# An antibody Fv against a Mop domain-containing protein

## The target and its site

The target is a Mop domain-containing protein from an Actinomycetes bacterium, possibly just one domain of it.

Target sequence: MARLAGANVLSGVAARAPNGLTAVLLDDGPTVFAADVASGRTEVVVYPWDVSLAREAPDDSALNHISDEIVSLTPLGNRARVRLRTLTAEITTTSTERLHLRPGDTVVASFKATQVSLLPGG

Starting antibody Fv: VH: EVQLLESGGGVVQPGGSLRLSCAASGFTFSSYAMNWVRQAPGRGLEWVSAISSSSSIIYYADSVKGRFTISRDNSKNTLYLQMNSLRAEDTAVYYCAKTLLEDDGIDILESLDYWGQGTLVTVSS VL: DIVMTQSPLSLPVTPGEPASISCRSSQSNKDSNGPMFVDWYLQKPGQSPQLLIYLVVLRASGVPDRFSGSGSGTDFTLKISRVEAEDVGVYYCMQISPDSLTFGQGTRLEIK

Computed backbone of the complex, before any changes:
């Protein structure tokens, strides 16, 4: 699907959670919460520009906070792709400098359950 | 305020039968899948069976298939377990348990948030 | 079929210290098209089991925040950040599968 280009696509299994949410246990990662409905084998889709990074888990409206290690940073003009072990974030180059991000650092990736799309496995 | 009360346990000889009941109150019984779980004396927990809210979906553990029948009567807020051809290894405390979420008619196996006090079944010659 | 293996089977703990219980499934969620989640239950002496953690990570209602769950793949962990005397009992993991529920063999937590 054209909307998948450049997205994080993570495989897992989904089950209902309270309050109309869906929990997805990723094959190679933690549990992710989504506002979309799904069950069974599921693909979690989240775009890198919807993922924020911080040194510590923020107190915000996002339900997903994943602590993970930076594998690489790739500058793309005034933006940078920050690849973690589980997913990639796209933030400004200024933000990478302000946070002093380096490969090997542990950061917290955050994104909202409403920013997650769920597709059938495969 | 959720209450589950099992009854019908007792002593029975191998090959015999018992019918267990679980009286439910404090929640909308007809909206939830229900389960039986057993625990042999001094042993761990073993899941036995599950039934959907409408009785349209039923699961059994392999150890009891063909011998046990789960059923429910939503008008009486009661879950049942008919146990036939009982064996010594069926000796256990039997718990009924309610699912966390309301039955959606699809996935009835899930977390068990309330459990009864249990009823003891002893199969002994 | 699925086997859930708990470690340790016996866990003596000094009050105020952390405790950790692991549970390993013989089957990864990679091999399933349906639910493959893990719960944690506590059975206190003389009581029925009670739900502590569901969907790997969520605390059940009324469960103190010193209890936390984590895990992925085949390996799941229950942690107690500071053990209290009331935490004594047998802890069971349970895997939810498309056609069955499977308990681990239990971990007896006791105060030294």
């Amino acid at each position: 699907m054209a909307r998948l280009a450049g997205a994080n696509v993570l495989s897992g299994v989904a089950a209902r959670a309270p309050n109309g949410l869906t929990a997805v246990l990723l094959d190679d990662g933690p549990t992710v919460f989504a506002a979309d409905v799904a069950s069974g084998r599921t693909e979690v889709v989240v775009y890198p520009w919807d993922v924020s990074l911080a040194r510590e888990a923020p107190d915000d409206s996002a339900l997903n906070h994943i602590s993970d290690e930076i594998v690489s940073l790739t500058p793309l003009g005034n933006r940078a792709r920050v690849r973690l072990r589980t997913l990639t974030a796209e933030i400004t180059t200024t933000s990478t400098e302000r946070l002093h991000l380096r490969p090997g650092d542990t950061v917290v990736a955050s994104f909202k359950a409403t920013q997650v799309s769920l597709l059938p496995g495969g | 305020e959720v209450q589950l009360l099992e009854s019908g346990g007792g002593v029975v000889q191998p090959g015999g039968s018992l019918r267990l009941s679980c009286a439910a109150s404090g929640f909308t019984f007809s909206s939830y899948a229900m389960n039986w779980v057993r625990q042999a004396p001094g042993r761990g927990l073993e899941w036995v069976s599950a039934i959907s809210s409408s009785s349209s979906i039923i699961y059994y553990a392999d150890s009891v298939k063909g011998r046990f029948t789960i059923s429910r009567d939503n008008s009486k807020n009661t879950l049942y377990l008919q146990m036939n051809s009982l064996r010594a290894e069926d000796t256990a405390v039997y718990y009924c348990a309610k699912t966390l979420l309301e039955d959606d008619g699809i996935d009835i196996l899930e977390s068990l948030d309330y459990w009864g006090q249990g009823t003891l079944v002893t199969v002994s010659s | 079929d699925i086997v859930m293996t708990q470690s340790p089977l016996s866990l003596p703990v000094t009050p105020g210290e952390p405790a950790s219980i692991s549970c390993r499934s013989s089957q990864s969620n990679k091999d399933s098209n349906g639910p493959m989640f893990v719960d944690w239950y506590l059975q206190k002496p003389g009581q029925s089991p009670q739900l502590l953690i569901y969907l790997v990570v969520l605390r059940a209602s009324g469960v103190p925040d010193r209890f936390s769950g984590s895990g992925s793949g085949t390996d799941f962990t229950l942690k107690i950040s500071r053990v209290e005397a009331e935490d004594v009992g047998v802890y069971y993991c349970m895997q939810i599968s498309p056609d069955s529920l499977t308990f681990g063999q239990g971990t007896r937590l006791e105060i030294k």

The site lies mostly on strands, where Val13, Ala15, Ala17, Pro18, Ala23, Val24, Leu25 and Phe33 offer a nonpolar surface. Charge comes from Arg16, Arg41 and the loop residues Asp27 and Asp28. Numbering is sequential along each chain, and binder residues are labelled heavy-chain or light-chain. Every structure and outcome here is computed, and none is measured.

## CDR-L1 and its neighbours

The first design makes light-chain p.Asn29Trp. The asparagine rests on target Val13 and Leu25 and hydrogen-bonds to Asp27 and the Leu25 backbone, while its own backbone bonds to Arg41. The predicted binding call is a loss. Tryptophan only grazes Asp27 and Arg41, and neighbouring contacts disappear, including the salt bridge from light-chain Lys30 to Asp28. The bulky ring probably displaces the loop.

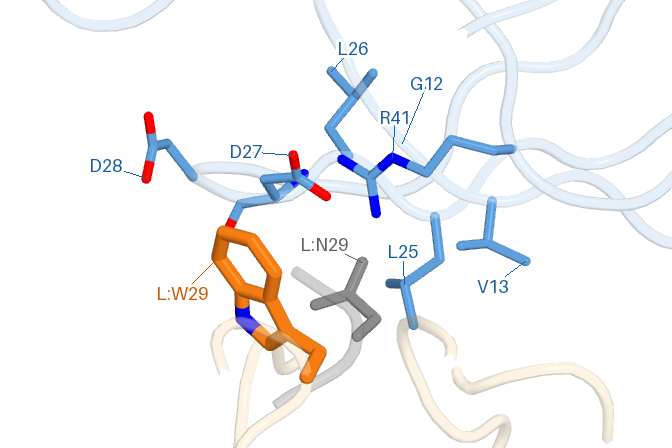
Light-chain p.Asn29Trp near Val13, Leu25, Asp27 and Arg41, with the old side chain gray, the new one orange and target residues blue. Throughout, dashed lines are the polar contacts of just the one model drawn; the text goes by what most predictions agree on, which may be fewer bonds.

The next design combines light-chain p.Asp31Lys, p.Ser32Val and p.Phe37Tyr. The aspartate brushes target Arg41, the serine backbone bonds to it, and the phenylalanine covers Val13, Ala15, Ala23, Val24 and Leu25. Were the binder to take on these changes, the expected result would be weaker binding. No reliable placement emerges. A hydroxyl on a nonpolar patch or a positive charge near Arg41 could be responsible, but neither is tested alone.

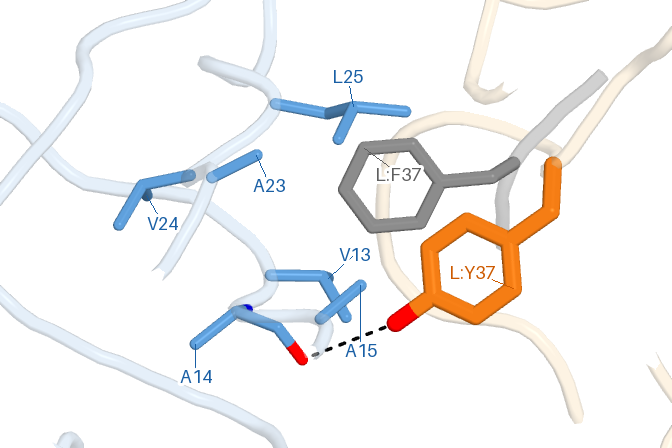
Light-chain p.Phe37Tyr beside target Val13, Ala15, Ala23 and Leu25.

Heavy-chain p.Leu101Arg comes with light-chain p.Asn29His and p.Asn33His. The leucine lies against target Arg16 and Pro18, the first asparagine bonds around Leu25, Asp27 and Arg41, and the second pairs backbones with Arg41. According to the prediction, the binder becomes far worse at holding the target. Its position is uncertain, leaving only inference: the new arginine may repel Arg16, or histidine may crowd the loop.

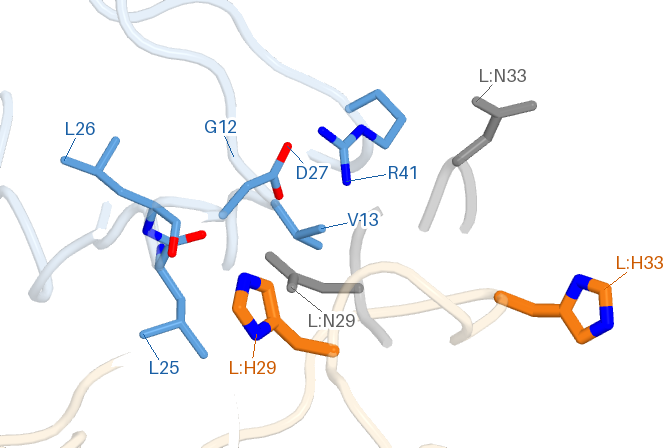
Light-chain p.Asn29His and p.Asn33His near target Leu25, Asp27 and Arg41.

Light-chain p.Asn29Pro, p.Lys30Arg and p.Met36Gly follow. They replace the same hydrogen-bonding asparagine, a lysine touching target Asp27 and pairing with Asp28, and a methionine skimming Val13 and Leu25. This binder is predicted to outbind the working design, and replaces it. Proline rests on Asp27, arginine keeps the Asp28 salt bridge, and glycine grazes Leu25. Several hydrogen bonds vanish, including that from light-chain Ser32 to Arg41, so contacts do not explain the gain. The loop may adopt a better shape, though no single change can take the credit.

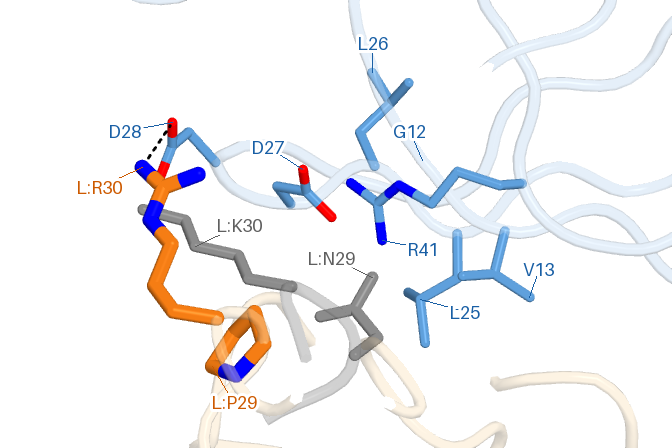
Light-chain p.Asn29Pro and p.Lys30Arg near target Asp27, Asp28 and Arg41.

The next design carries light-chain p.Gly34His, p.Pro35Ile and p.Leu58Phe. The glycine lightly touches target Val13 and Arg41, the proline sits on Leu25, and the leucine meets Phe33. The computed call is a large loss. The complex has no dependable arrangement. Each new side chain is larger, so crowding is plausible.

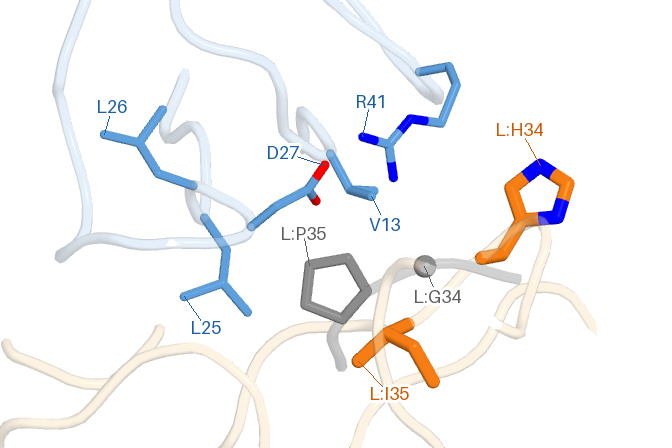
Light-chain p.Gly34His and p.Pro35Ile near target Val13, Leu25 and Arg41.

Light-chain p.Pro35Ile returns with p.Phe37Val and p.Leu58Ile. The proline and leucine touch Leu25 and Phe33 as before, while the phenylalanine spans Ala15, Ala23, Val24 and Leu25. With these changes, binding would be expected to fall sharply. Again the placement is unresolved. Valine probably cannot cover what the aromatic ring does, although the isoleucine shared with the previous design is also suspect.

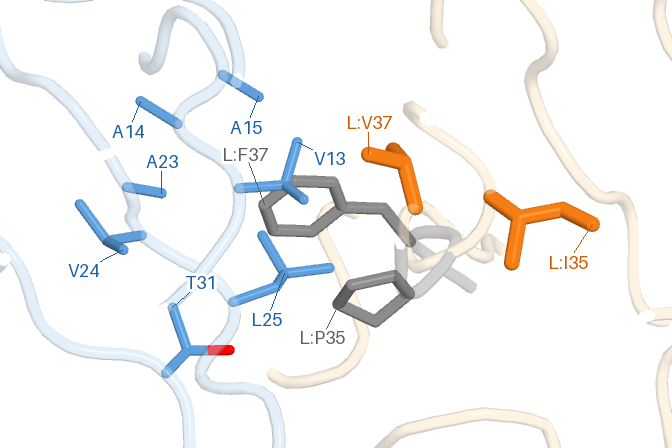
Light-chain p.Phe37Val and p.Pro35Ile near target Ala15, Ala23, Val24 and Leu25.

Light-chain p.Pro35Gly alone removes the proline ring from target Leu25. The prediction makes this binder better at holding the target, and it becomes the working design. Glycine has no lasting contact, but the light-chain Pro29 backbone now bonds to Arg41, and light-chain Arg30 takes over its contact with Asp27. Glycine permits backbone angles that proline and isoleucine do not, which may let its neighbours settle.

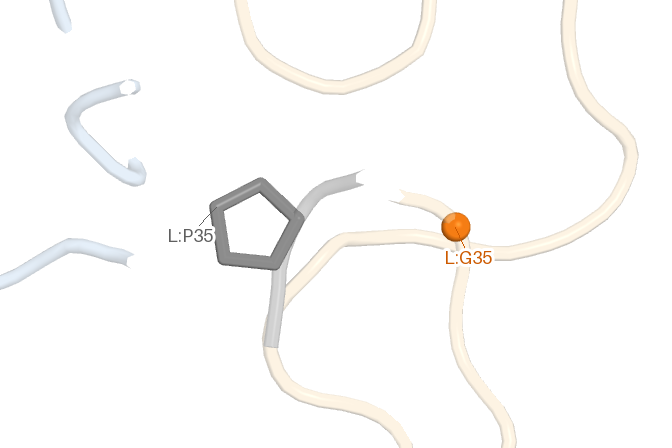
Light-chain p.Pro35Gly, with the old binder laid onto the new pose and no target residue close enough to draw.

## The surface around Arg16 and Ala17

Heavy-chain p.Asp107Thr alters a CDR-H3 residue that just reaches target Arg16 and Ser39. In the model, this binder roughly matches the working design, which stays. Threonine still brushes Arg16, suggesting that charge matters little at this peripheral position.

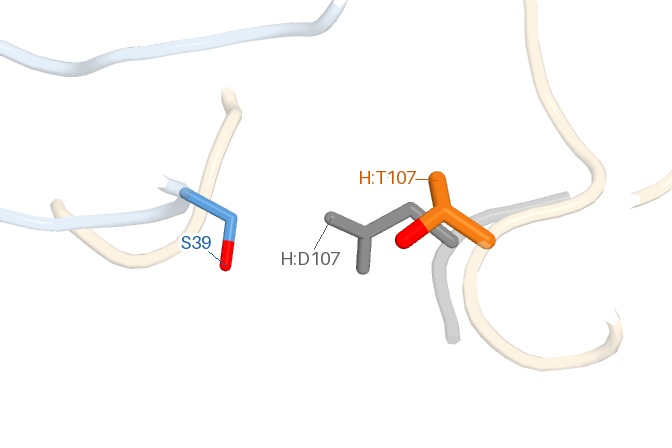
Heavy-chain p.Asp107Thr near target Ser39.

Heavy-chain p.Asp107Thr is then joined by light-chain p.Ala60Phe and p.Asp99Thr, at two positions without persistent target contact. The predicted call is essentially no change, and none is kept. The heavy-chain threonine again grazes Arg16, while both light-chain replacements remain off the interface, which probably explains the tolerance.

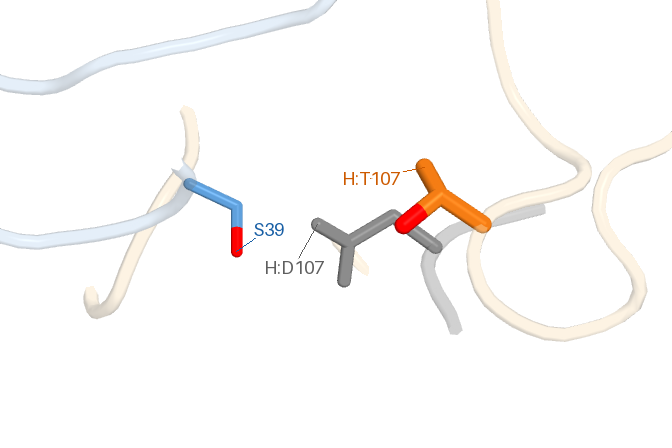
Heavy-chain p.Asp107Thr in the combined design, beside target Ser39.

Light-chain p.Leu55Glu changes a CDR-L2 leucine nestled against target Ala17 and Ala23. Were the binder to adopt it, the predicted result would be a large loss of binding. No trustworthy pose is found. Burying a carboxylate against alanines likely strips away its water without supplying a polar partner.

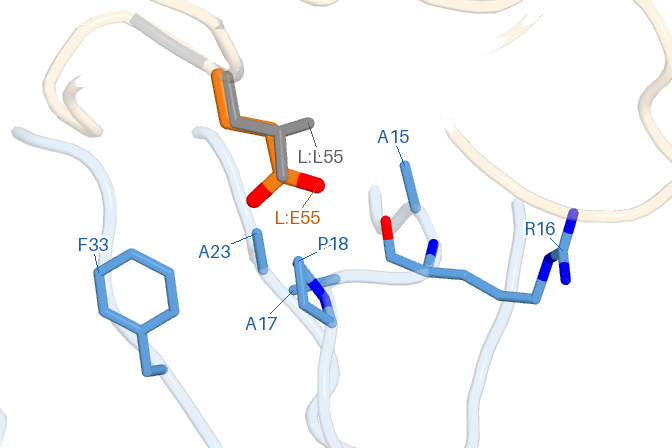
Light-chain p.Leu55Glu laid onto the earlier design's pose, near target Ala17, Pro18 and Ala23.

## The acidic loop and the Pro18 side

Light-chain p.Arg30His, p.Tyr54Met and p.Leu58Met come together. The arginine forms salt bridges with target Asp27 and Asp28, the tyrosine leans on Pro18, and the leucine touches Phe33. By the prediction, the binder is little better or worse at holding the target, so the working design stands. Histidine loses the acidic loop, light-chain Pro29 loses its Arg41 bond, and heavy-chain Leu101 leaves Pro18. Both methionines reach Pro18, and light-chain Met58 retains Phe33. This packing may offset the losses, or the lost contacts may be worth little.

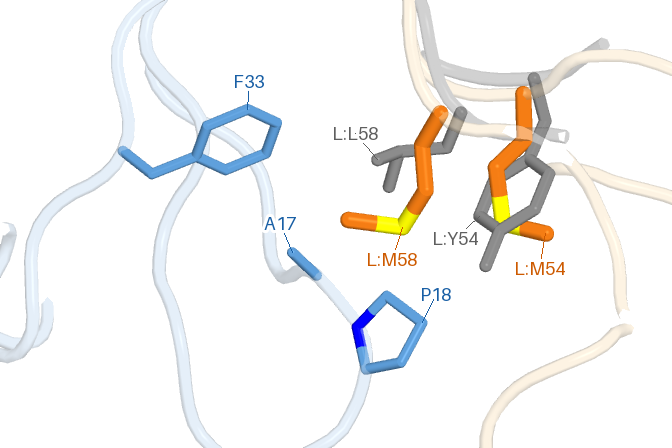
Light-chain p.Tyr54Met and p.Leu58Met beside target Ala17, Pro18 and Phe33.

Heavy-chain p.Leu109Met accompanies light-chain p.Arg30Lys and p.Gly36Asn. The leucine has no stable target contact, the arginine pairs with Asp27 and Asp28, and the glycine skims Leu25. This binder is predicted to underperform the working design by a wide margin. Methionine stays clear of the target, asparagine grazes Leu25, lysine leaves the aspartates, and light-chain Pro29 releases Arg41. The previous design tolerates similar losses, so they do not explain the drop. Replacing the glycine may strain the loop.

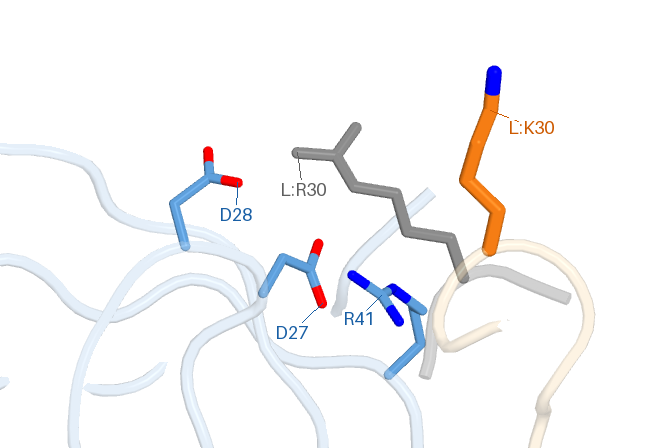
Light-chain p.Arg30Lys near target Asp27, Asp28 and Arg41.

Light-chain p.Asn33Asp, p.Ile96Arg and p.Ser100Gln replace residues that have no steady hold on the target in the working design. The computed call is a gain, and all are carried forward. The new CDR-L3 arginine just reaches Ala15, while the other two make no lasting contact. So little contact cannot account for the gain, and effects on loop shape or charge remain conjecture.

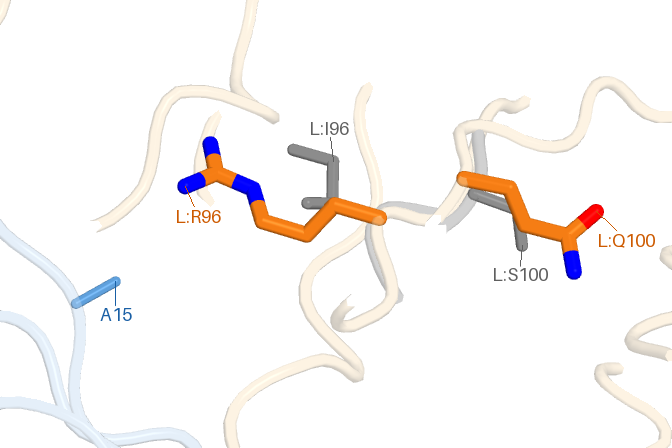
Light-chain p.Ile96Arg and p.Ser100Gln near target Ala15.

Heavy-chain p.Leu101Met is combined with light-chain p.Gly36Ser and p.Leu58Ala. The heavy-chain leucine touches target Arg16 and Pro18, the glycine brushes Leu25, and the light-chain leucine meets Phe33. With these changes, much weaker binding would be expected. Methionine keeps the old contacts and adds Ala17, light-chain Leu55 gains Ala23, and serine grazes Leu25, but alanine cannot reach Phe33. That gap or the loss of glycine's flexibility may outweigh the additions.

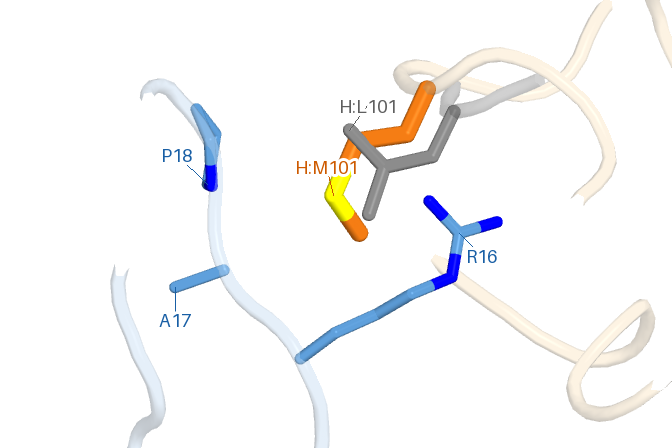
Heavy-chain p.Leu101Met beside target Arg16, Ala17 and Pro18.

## What the target asks of a binder

The best design overall carries light-chain p.Asn29Pro, p.Lys30Arg, p.Asn33Asp, p.Pro35Gly, p.Met36Gly, p.Ile96Arg and p.Ser100Gln. It is predicted to bind far better than the start, with a confidently modelled interface.

Its sequences: VH: EVQLLESGGGVVQPGGSLRLSCAASGFTFSSYAMNWVRQAPGRGLEWVSAISSSSSIIYYADSVKGRFTISRDNSKNTLYLQMNSLRAEDTAVYYCAKTLLEDDGIDILESLDYWGQGTLVTVSS VL: DIVMTQSPLSLPVTPGEPASISCRSSQSPRDSDGGGFVDWYLQKPGQSPQLLIYLVVLRASGVPDRFSGSGSGTDFTLKISRVEAEDVGVYYCMQRSPDQLTFGQGTRLEIK

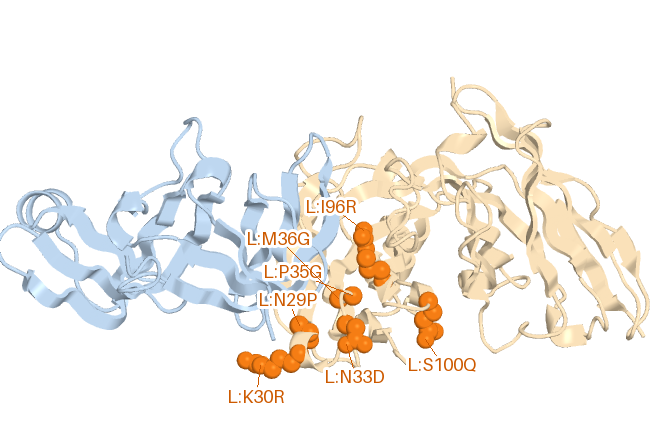
The whole final complex, with the target pale blue, the binder pale orange and side chains that differ from the start as orange spheres.

The predictions favor nonpolar cover for the strands: light-chain Phe37 over the patch around Val13 and Leu25, Leu55 on Ala17, Tyr54 on Pro18, and Val57 and Leu58 on Phe33. Methionine appears tolerable at light-chain 54 and 58. Light-chain framework residues Ser72 and Phe76, never varied, add contacts with Gly29 and Leu25.

At target Arg16, the favored design keeps heavy-chain Leu101 for packing, Glu102 for a backbone hydrogen bond and Asp104 for a salt bridge. In CDR-L1, light-chain Pro29 bonds to Arg41 and Arg30 pairs with Asp28, supported by glycine at 35 and, less certainly, at 36.

The predictions most clearly disfavor a negative charge at light-chain 55 and a bulky ring at light-chain 29. Combined changes also caution against arginine at heavy-chain 101 and, in the light chain, against isoleucine at 35, replacing Phe37 or Gly36, and shortening Leu58.